Antibody recognition of a DinI family protein

A surface that mixes hydrocarbon with carboxylates poses a double problem: a partner must shield the oily groups from water while leaving the charged ones either solvated or paired. The target here, a DinI family protein from Enterobacteriaceae, presents such a surface to an antibody Fv.

Target sequence: MIRIEILFDRQSTKNLKSGILQALQNEIEQRLKPHSPEIWLRIDQGSAPSVSVTGARNDKDKERIMSLLEEIWQDDSWLPAA

Starting Fv: VH: QVQLQESGPGLVKPSETLSLTCTVSGFSIDFRLLHWVRQAPGKGLEWLGVILVYIFTKYNTPFTSRLTISVDTSKNQFSLKLSSVTAADTAVYYCARGLRRALDHWGQGTLVTVSS VL: EIVLTQSPDFQSVTPKEKVTITCRASQSIGSNLHWYQQKPDQSPKLLIKHASTLESGIPSRFSGSGSGTDFTLTINSLEAEDAATYYCQQTQNFITTFGQGTKLEIK

Antibody residues carry H: or L: for the heavy or light chain and are numbered sequentially along each; target residues have no prefix. All structures are computational predictions, and every outcome comes from evaluating the modelled interface rather than from measurement. Each variant is made from, and compared with, the incumbent, the best design so far.

The first variant, H:R32E, reverses the charge of a CDR-H1 arginine that lies against D76. It is predicted to be severely damaging, and no reliable bound arrangement emerges. Repulsion between the new carboxylate and D76 is a plausible cause.

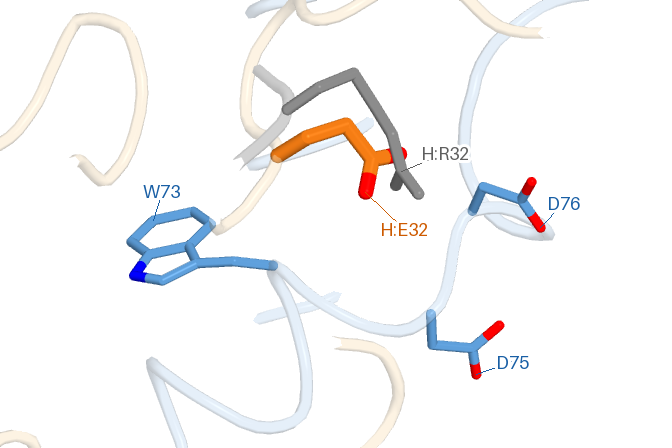
H:R32E near W73, D75 and D76, with the old side chain gray, the new one orange and target residues blue. Here and below, any dashes link polar atoms that lie close in one sampled model; the text goes by what most predictions agree on, which may be fewer bonds.

In CDR-L3, L:F94H replaces a phenyl ring resting on E70 with an imidazole. Predicted binding is unchanged. Histidine keeps the contact and adds a hydrogen bond to E70, which may only repay the cost of taking both groups out of water.

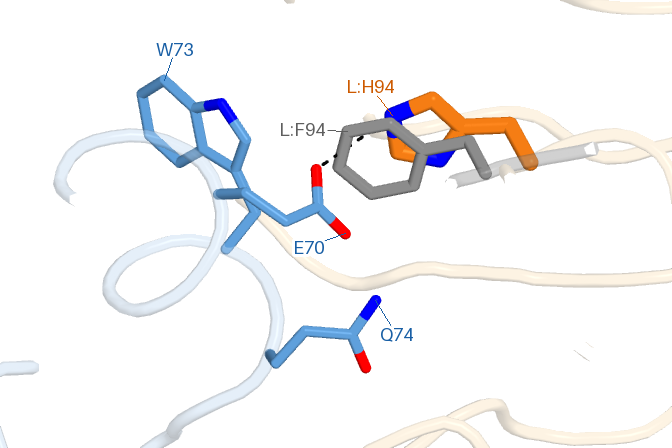
L:F94H with E70, W73 and Q74.

H:R100Q neutralizes a CDR-H3 arginine that forms a salt bridge with D75 and a backbone-to-backbone hydrogen bond with Q74. The mutation is predicted to be neutral. The backbone bond survives, and although the bridge is lost, H:R32 now pairs with D76, perhaps in compensation.

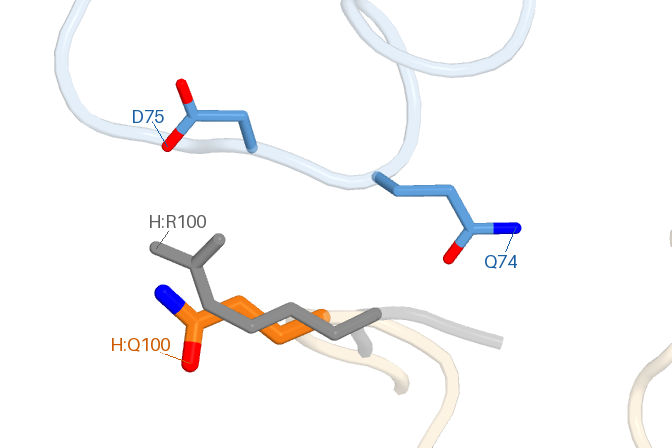
H:R100Q beside Q74 and D75.

H:L52F enlarges a CDR-H2 leucine that sits against W73. Computed binding goes down sharply. The complex cannot be modelled with confidence, so it is only an inference that the rigid ring is too large for the space beside the tryptophan.

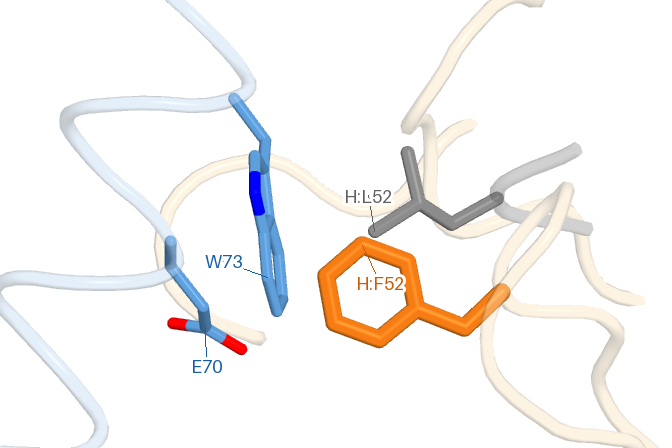
H:L52F with E70 and W73.

H:Y54F+H:R101K combines two conservative mutations. The tyrosine lies on F8, T13 and L16, while the arginine pairs with E70 and meets Q74 through packing and a backbone hydrogen bond. Together they are predicted to be tolerated, without gain. Phenylalanine retains T13 and L16, lysine retains only the packing on Q74, and H:R32 acquires a salt bridge with D76. An aromatic ring and a positive charge may be enough at these positions.

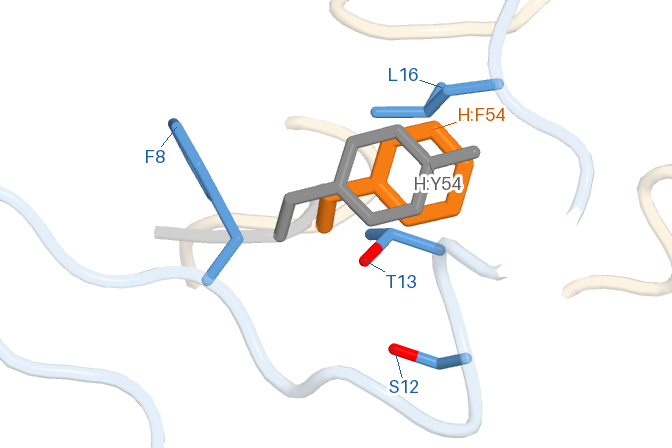
H:Y54F among F8, S12, T13 and L16.

H:R101D turns the same arginine, the partner of E70 and Q74, into a short acid. This variant ranks far lower and has no dependable docking geometry. The likely trouble is a negative charge facing the acidic helix that carries E70.

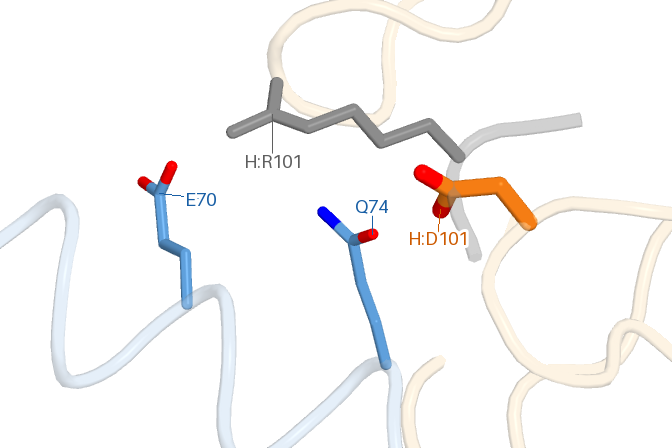
H:R101D near E70 and Q74.

H:R100L substitutes hydrocarbon for the arginine that engages D75 and the Q74 backbone. Predicted binding is reduced, and the placement of the antibody becomes uncertain. Since glutamine is tolerated here, loss of charge is an insufficient explanation; leucine more probably suits these polar surroundings poorly.

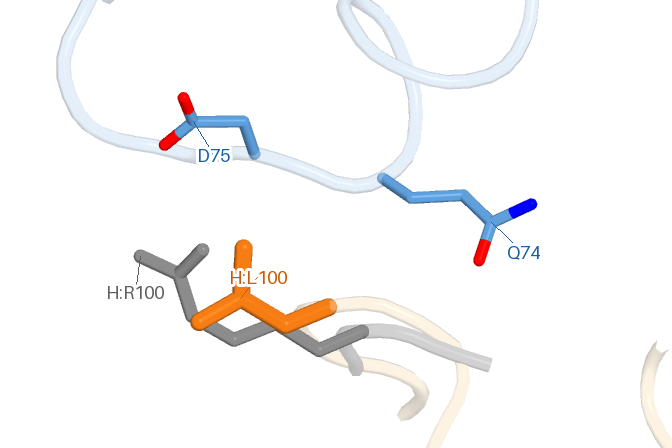
H:R100L beside Q74 and D75.

H:R32H exchanges the arginine next to D76 for a compact, largely uncharged ring. It ranks level with the incumbent. Histidine leans on L79, while H:R100 shifts its backbone hydrogen bond from Q74 to D76 and reaches S77. A full positive charge thus seems dispensable at this position.

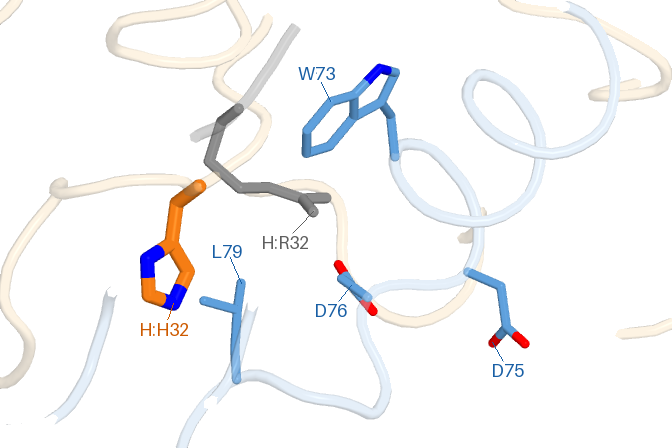
H:R32H with W73, D75, D76 and L79.

H:F56Q puts an amide in place of a CDR-H2 phenylalanine that has no consistent contact with the target. The mutation is predicted to be beneficial, and this variant becomes the incumbent. Glutamine only grazes E70, but CDR-H3 settles differently: H:R100 meets S77, and both it and H:R101 give up backbone hydrogen bonds to Q74. A polar group may suit the acidic edge better than an idle ring, though so faint a contact does not explain the gain.

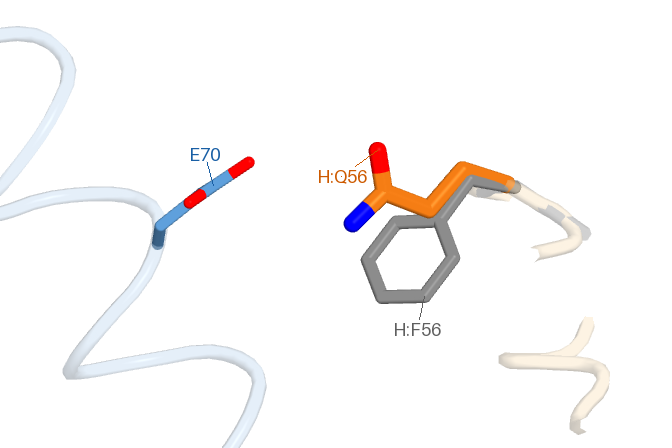
H:F56Q near E70, with the old binder superimposed on the new pose.

H:R101Y removes an arginine that now forms salt bridges with E71 and D75 while lying along Q74. It is predicted to be strongly deleterious. Tyrosine touches Q74 and hydrogen-bonds to it, but the bridges vanish, as do the contacts of H:R100 with S77 and L:F94 with E70. Taken with the lysine and aspartate variants, this suggests that the position needs a cation.

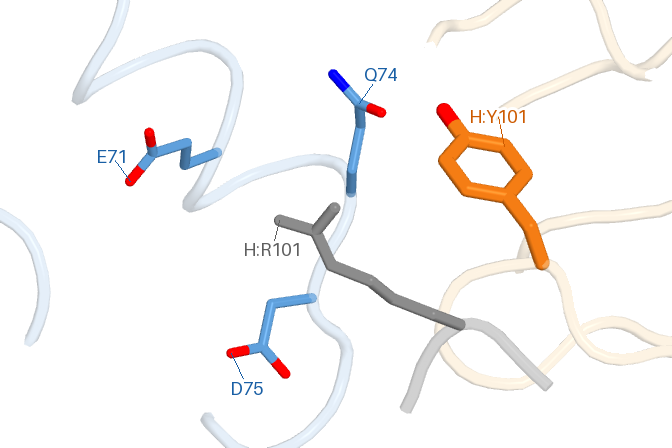
H:R101Y with E71, Q74 and D75.

L:F94L trims a residue that now contacts E70 and Q74 and makes a backbone hydrogen bond to the latter. Computed binding holds steady. Leucine touches both residues without that bond, and H:Y54 picks up S12, so aromaticity appears unnecessary here.

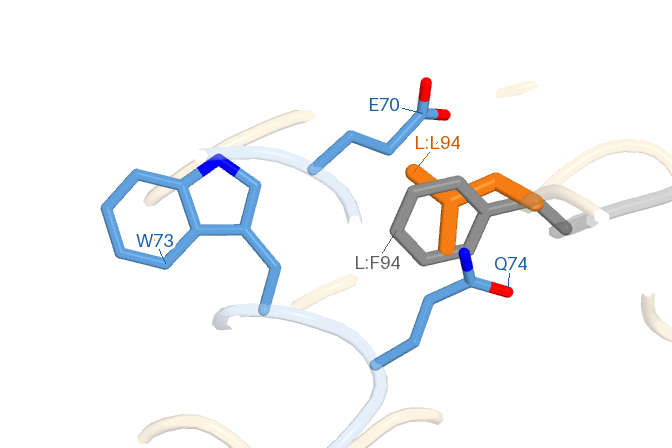
L:F94L near E70, W73 and Q74.

H:Y54P replaces the tyrosine spanning F8, T13 and L16 with proline. The variant ranks lower. Proline keeps F8 and finds P49 but abandons T13 and L16; H:D30 also leaves L16, and H:R32 leaves L79. New interactions, including those of H:Q56 and H:K58 with E70, apparently cannot offset the lost coverage, and proline may also constrain the loop.

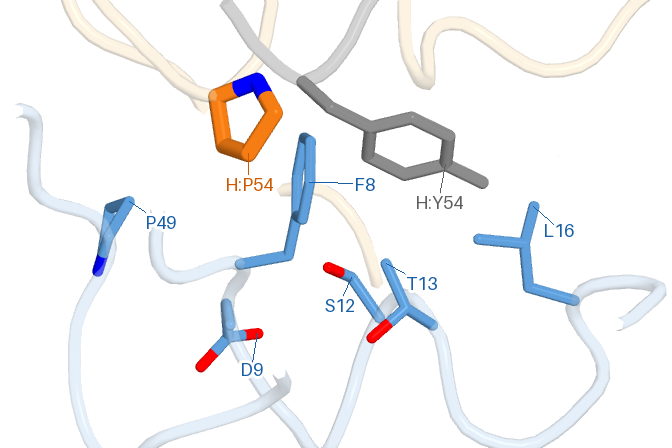
H:Y54P among F8, D9, S12, T13, L16 and P49.

H:L99R+L:F94T alters both CDR3 loops, at a leucine that merely brushes D76 and at the phenylalanine against E70 and Q74. Predicted binding is improved, and both mutations are carried forward. The arginine lightly contacts D76, A81 and A82, while threonine keeps the backbone hydrogen bond to Q74. Elsewhere H:Q56 bonds to E70 and H:Y54 reaches S12, though H:L33 loses Q74. Extra positive charge near the acidic tail may help, but neither mutation is tested alone.

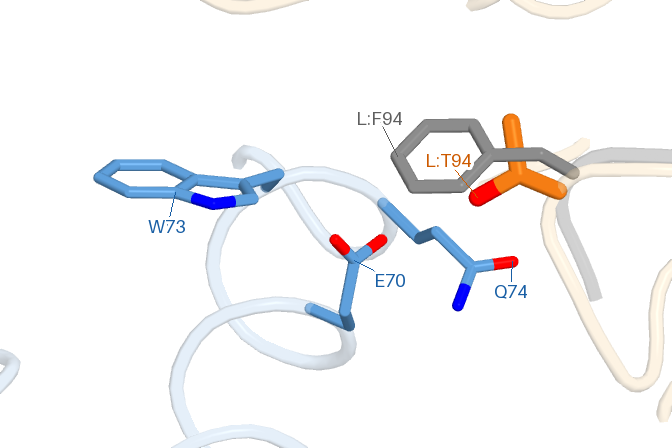
L:F94T with E70, W73 and Q74.

H:F31L+H:R32E changes adjacent CDR-H1 residues. The phenylalanine nestles among F8, L16, I20, L21, W78 and L79, and the arginine touches L79 and bonds to the P80 backbone. Computed binding goes down steeply, leaving no trustworthy model of the complex. A smaller side chain could underfill the hydrophobic pocket, but H:R32E is very damaging by itself in the starting design, so the leucine's share is unknown.

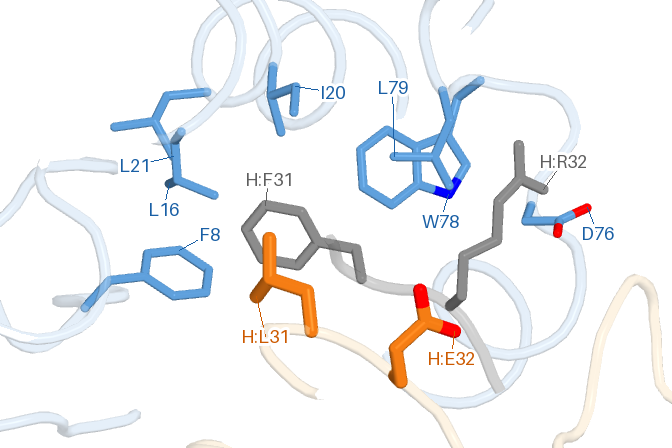
H:F31L+H:R32E with F8, L16, I20, L21, D76, W78 and L79.

H:L52I moves the branch point of the side chain against W73 without changing its size. This is predicted to be advantageous, and the variant takes over as incumbent. Isoleucine has the same partner, so the contacts alone give no explanation. Together with the phenylalanine result, it suggests a close fit that is sensitive to shape.

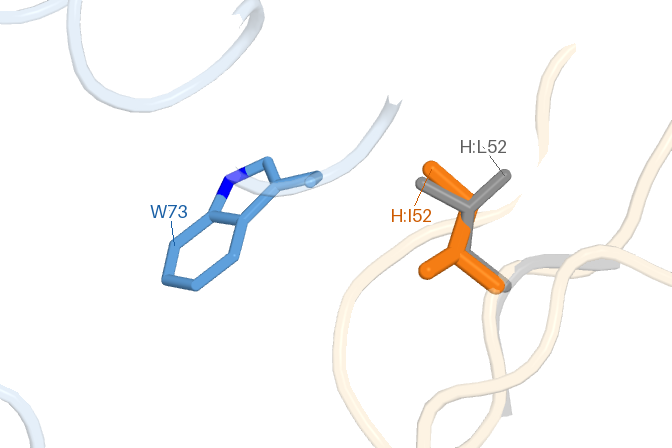
H:L52I beside W73.

H:R32W+H:G98K replaces an arginine that now pairs with D76, rests on L79 and bonds to the backbones of P80 and A82, along with a glycine that scarcely meets D76. Predicted binding is greatly reduced. Tryptophan lies on D76 and L79 without the polar bonds, lysine stays marginal, and H:R101 loses its bridge to D75, while new contacts arise at A82 and S12. The lost arginine, strain from replacing glycine, or both could be responsible.

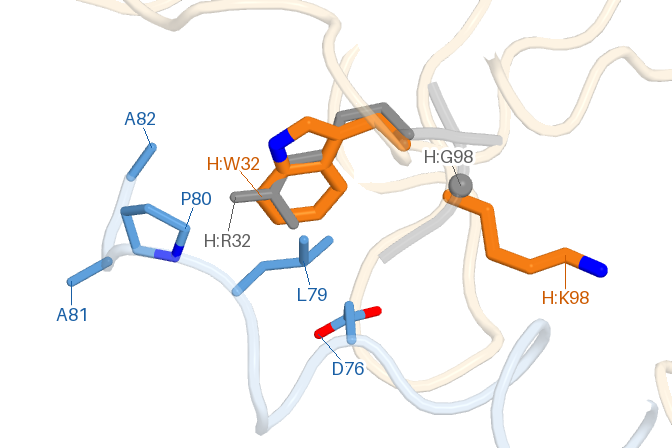
H:R32W+H:G98K with D76, L79, P80, A81 and A82.

L:N93S shortens a CDR-L3 residue in glancing contact with Q74. The effect is predicted to be neutral. Serine is equally peripheral, while L:T94 gains a hydrogen bond to Q74 and H:Y54 loses S12. Either small polar residue seems adequate at this rim.

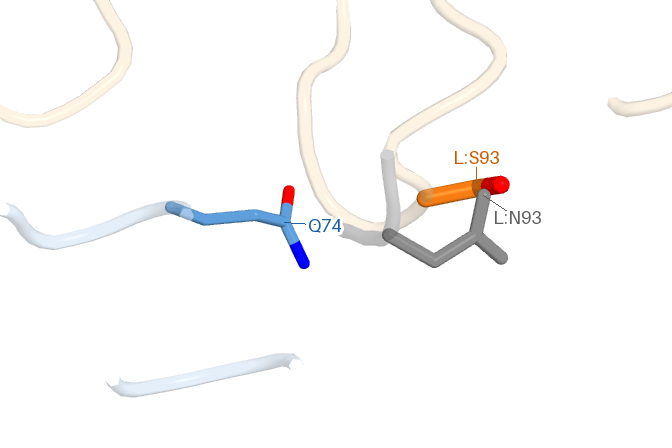
L:N93S beside Q74.

H:R100D reverses the charge of an arginine that now lies on S77 and makes a backbone hydrogen bond to D76. The mutation is predicted to be deleterious. The backbone bond persists, but the S77 contact goes, as does the packing of L:T94 on Q74. A carboxylate is probably unwelcome so near D75 and D76.

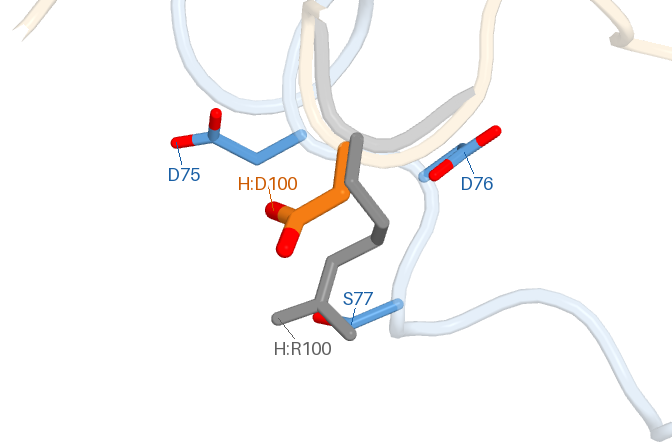
H:R100D with D75, D76 and S77.

The best design overall is H:L52I+H:F56Q+H:L99R+L:F94T, which ranks far higher than the start in predicted binding and has a confidently modelled interface.

Final Fv: VH: QVQLQESGPGLVKPSETLSLTCTVSGFSIDFRLLHWVRQAPGKGLEWLGVIIVYIQTKYNTPFTSRLTISVDTSKNQFSLKLSSVTAADTAVYYCARGRRRALDHWGQGTLVTVSS VL: EIVLTQSPDFQSVTPKEKVTITCRASQSIGSNLHWYQQKPDQSPKLLIKHASTLESGIPSRFSGSGSGTDFTLTINSLEAEDAATYYCQQTQNTITTFGQGTKLEIK

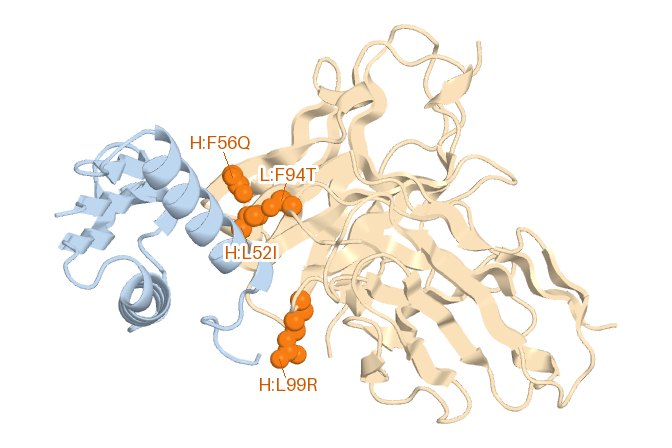
The whole final complex, with the target pale blue, the binder pale orange and side chains that differ from the start as orange spheres.

The predictions favor a binder that covers this target's hydrophobic patch with CDR-H1 and CDR-H2. H:F31 occupies the pocket formed by F8, L16, I20, L21, W78 and L79, although its contribution is never isolated. An aromatic ring at H:54 covers T13 and L16, and the branched aliphatic residues H:I52 and H:I55 meet W73, with isoleucine preferred to leucine at H:52.

Along the acidic stretch from E70 to D76 and the tail beyond it, the predictions favor cationic or neutral polar groups. H:101 has the clearest need for positive charge, whereas H:32 accepts arginine or histidine and H:100 arginine or glutamine. Glutamine is preferred to phenylalanine at H:56, and arginine at H:99 is favored in company with threonine at the permissive L:94. The things to avoid are acids at H:32, H:100 and H:101, leucine at H:100, tyrosine at H:101, a bulky ring at H:52, proline at H:54, and the combination of tryptophan at H:32 with lysine at H:98.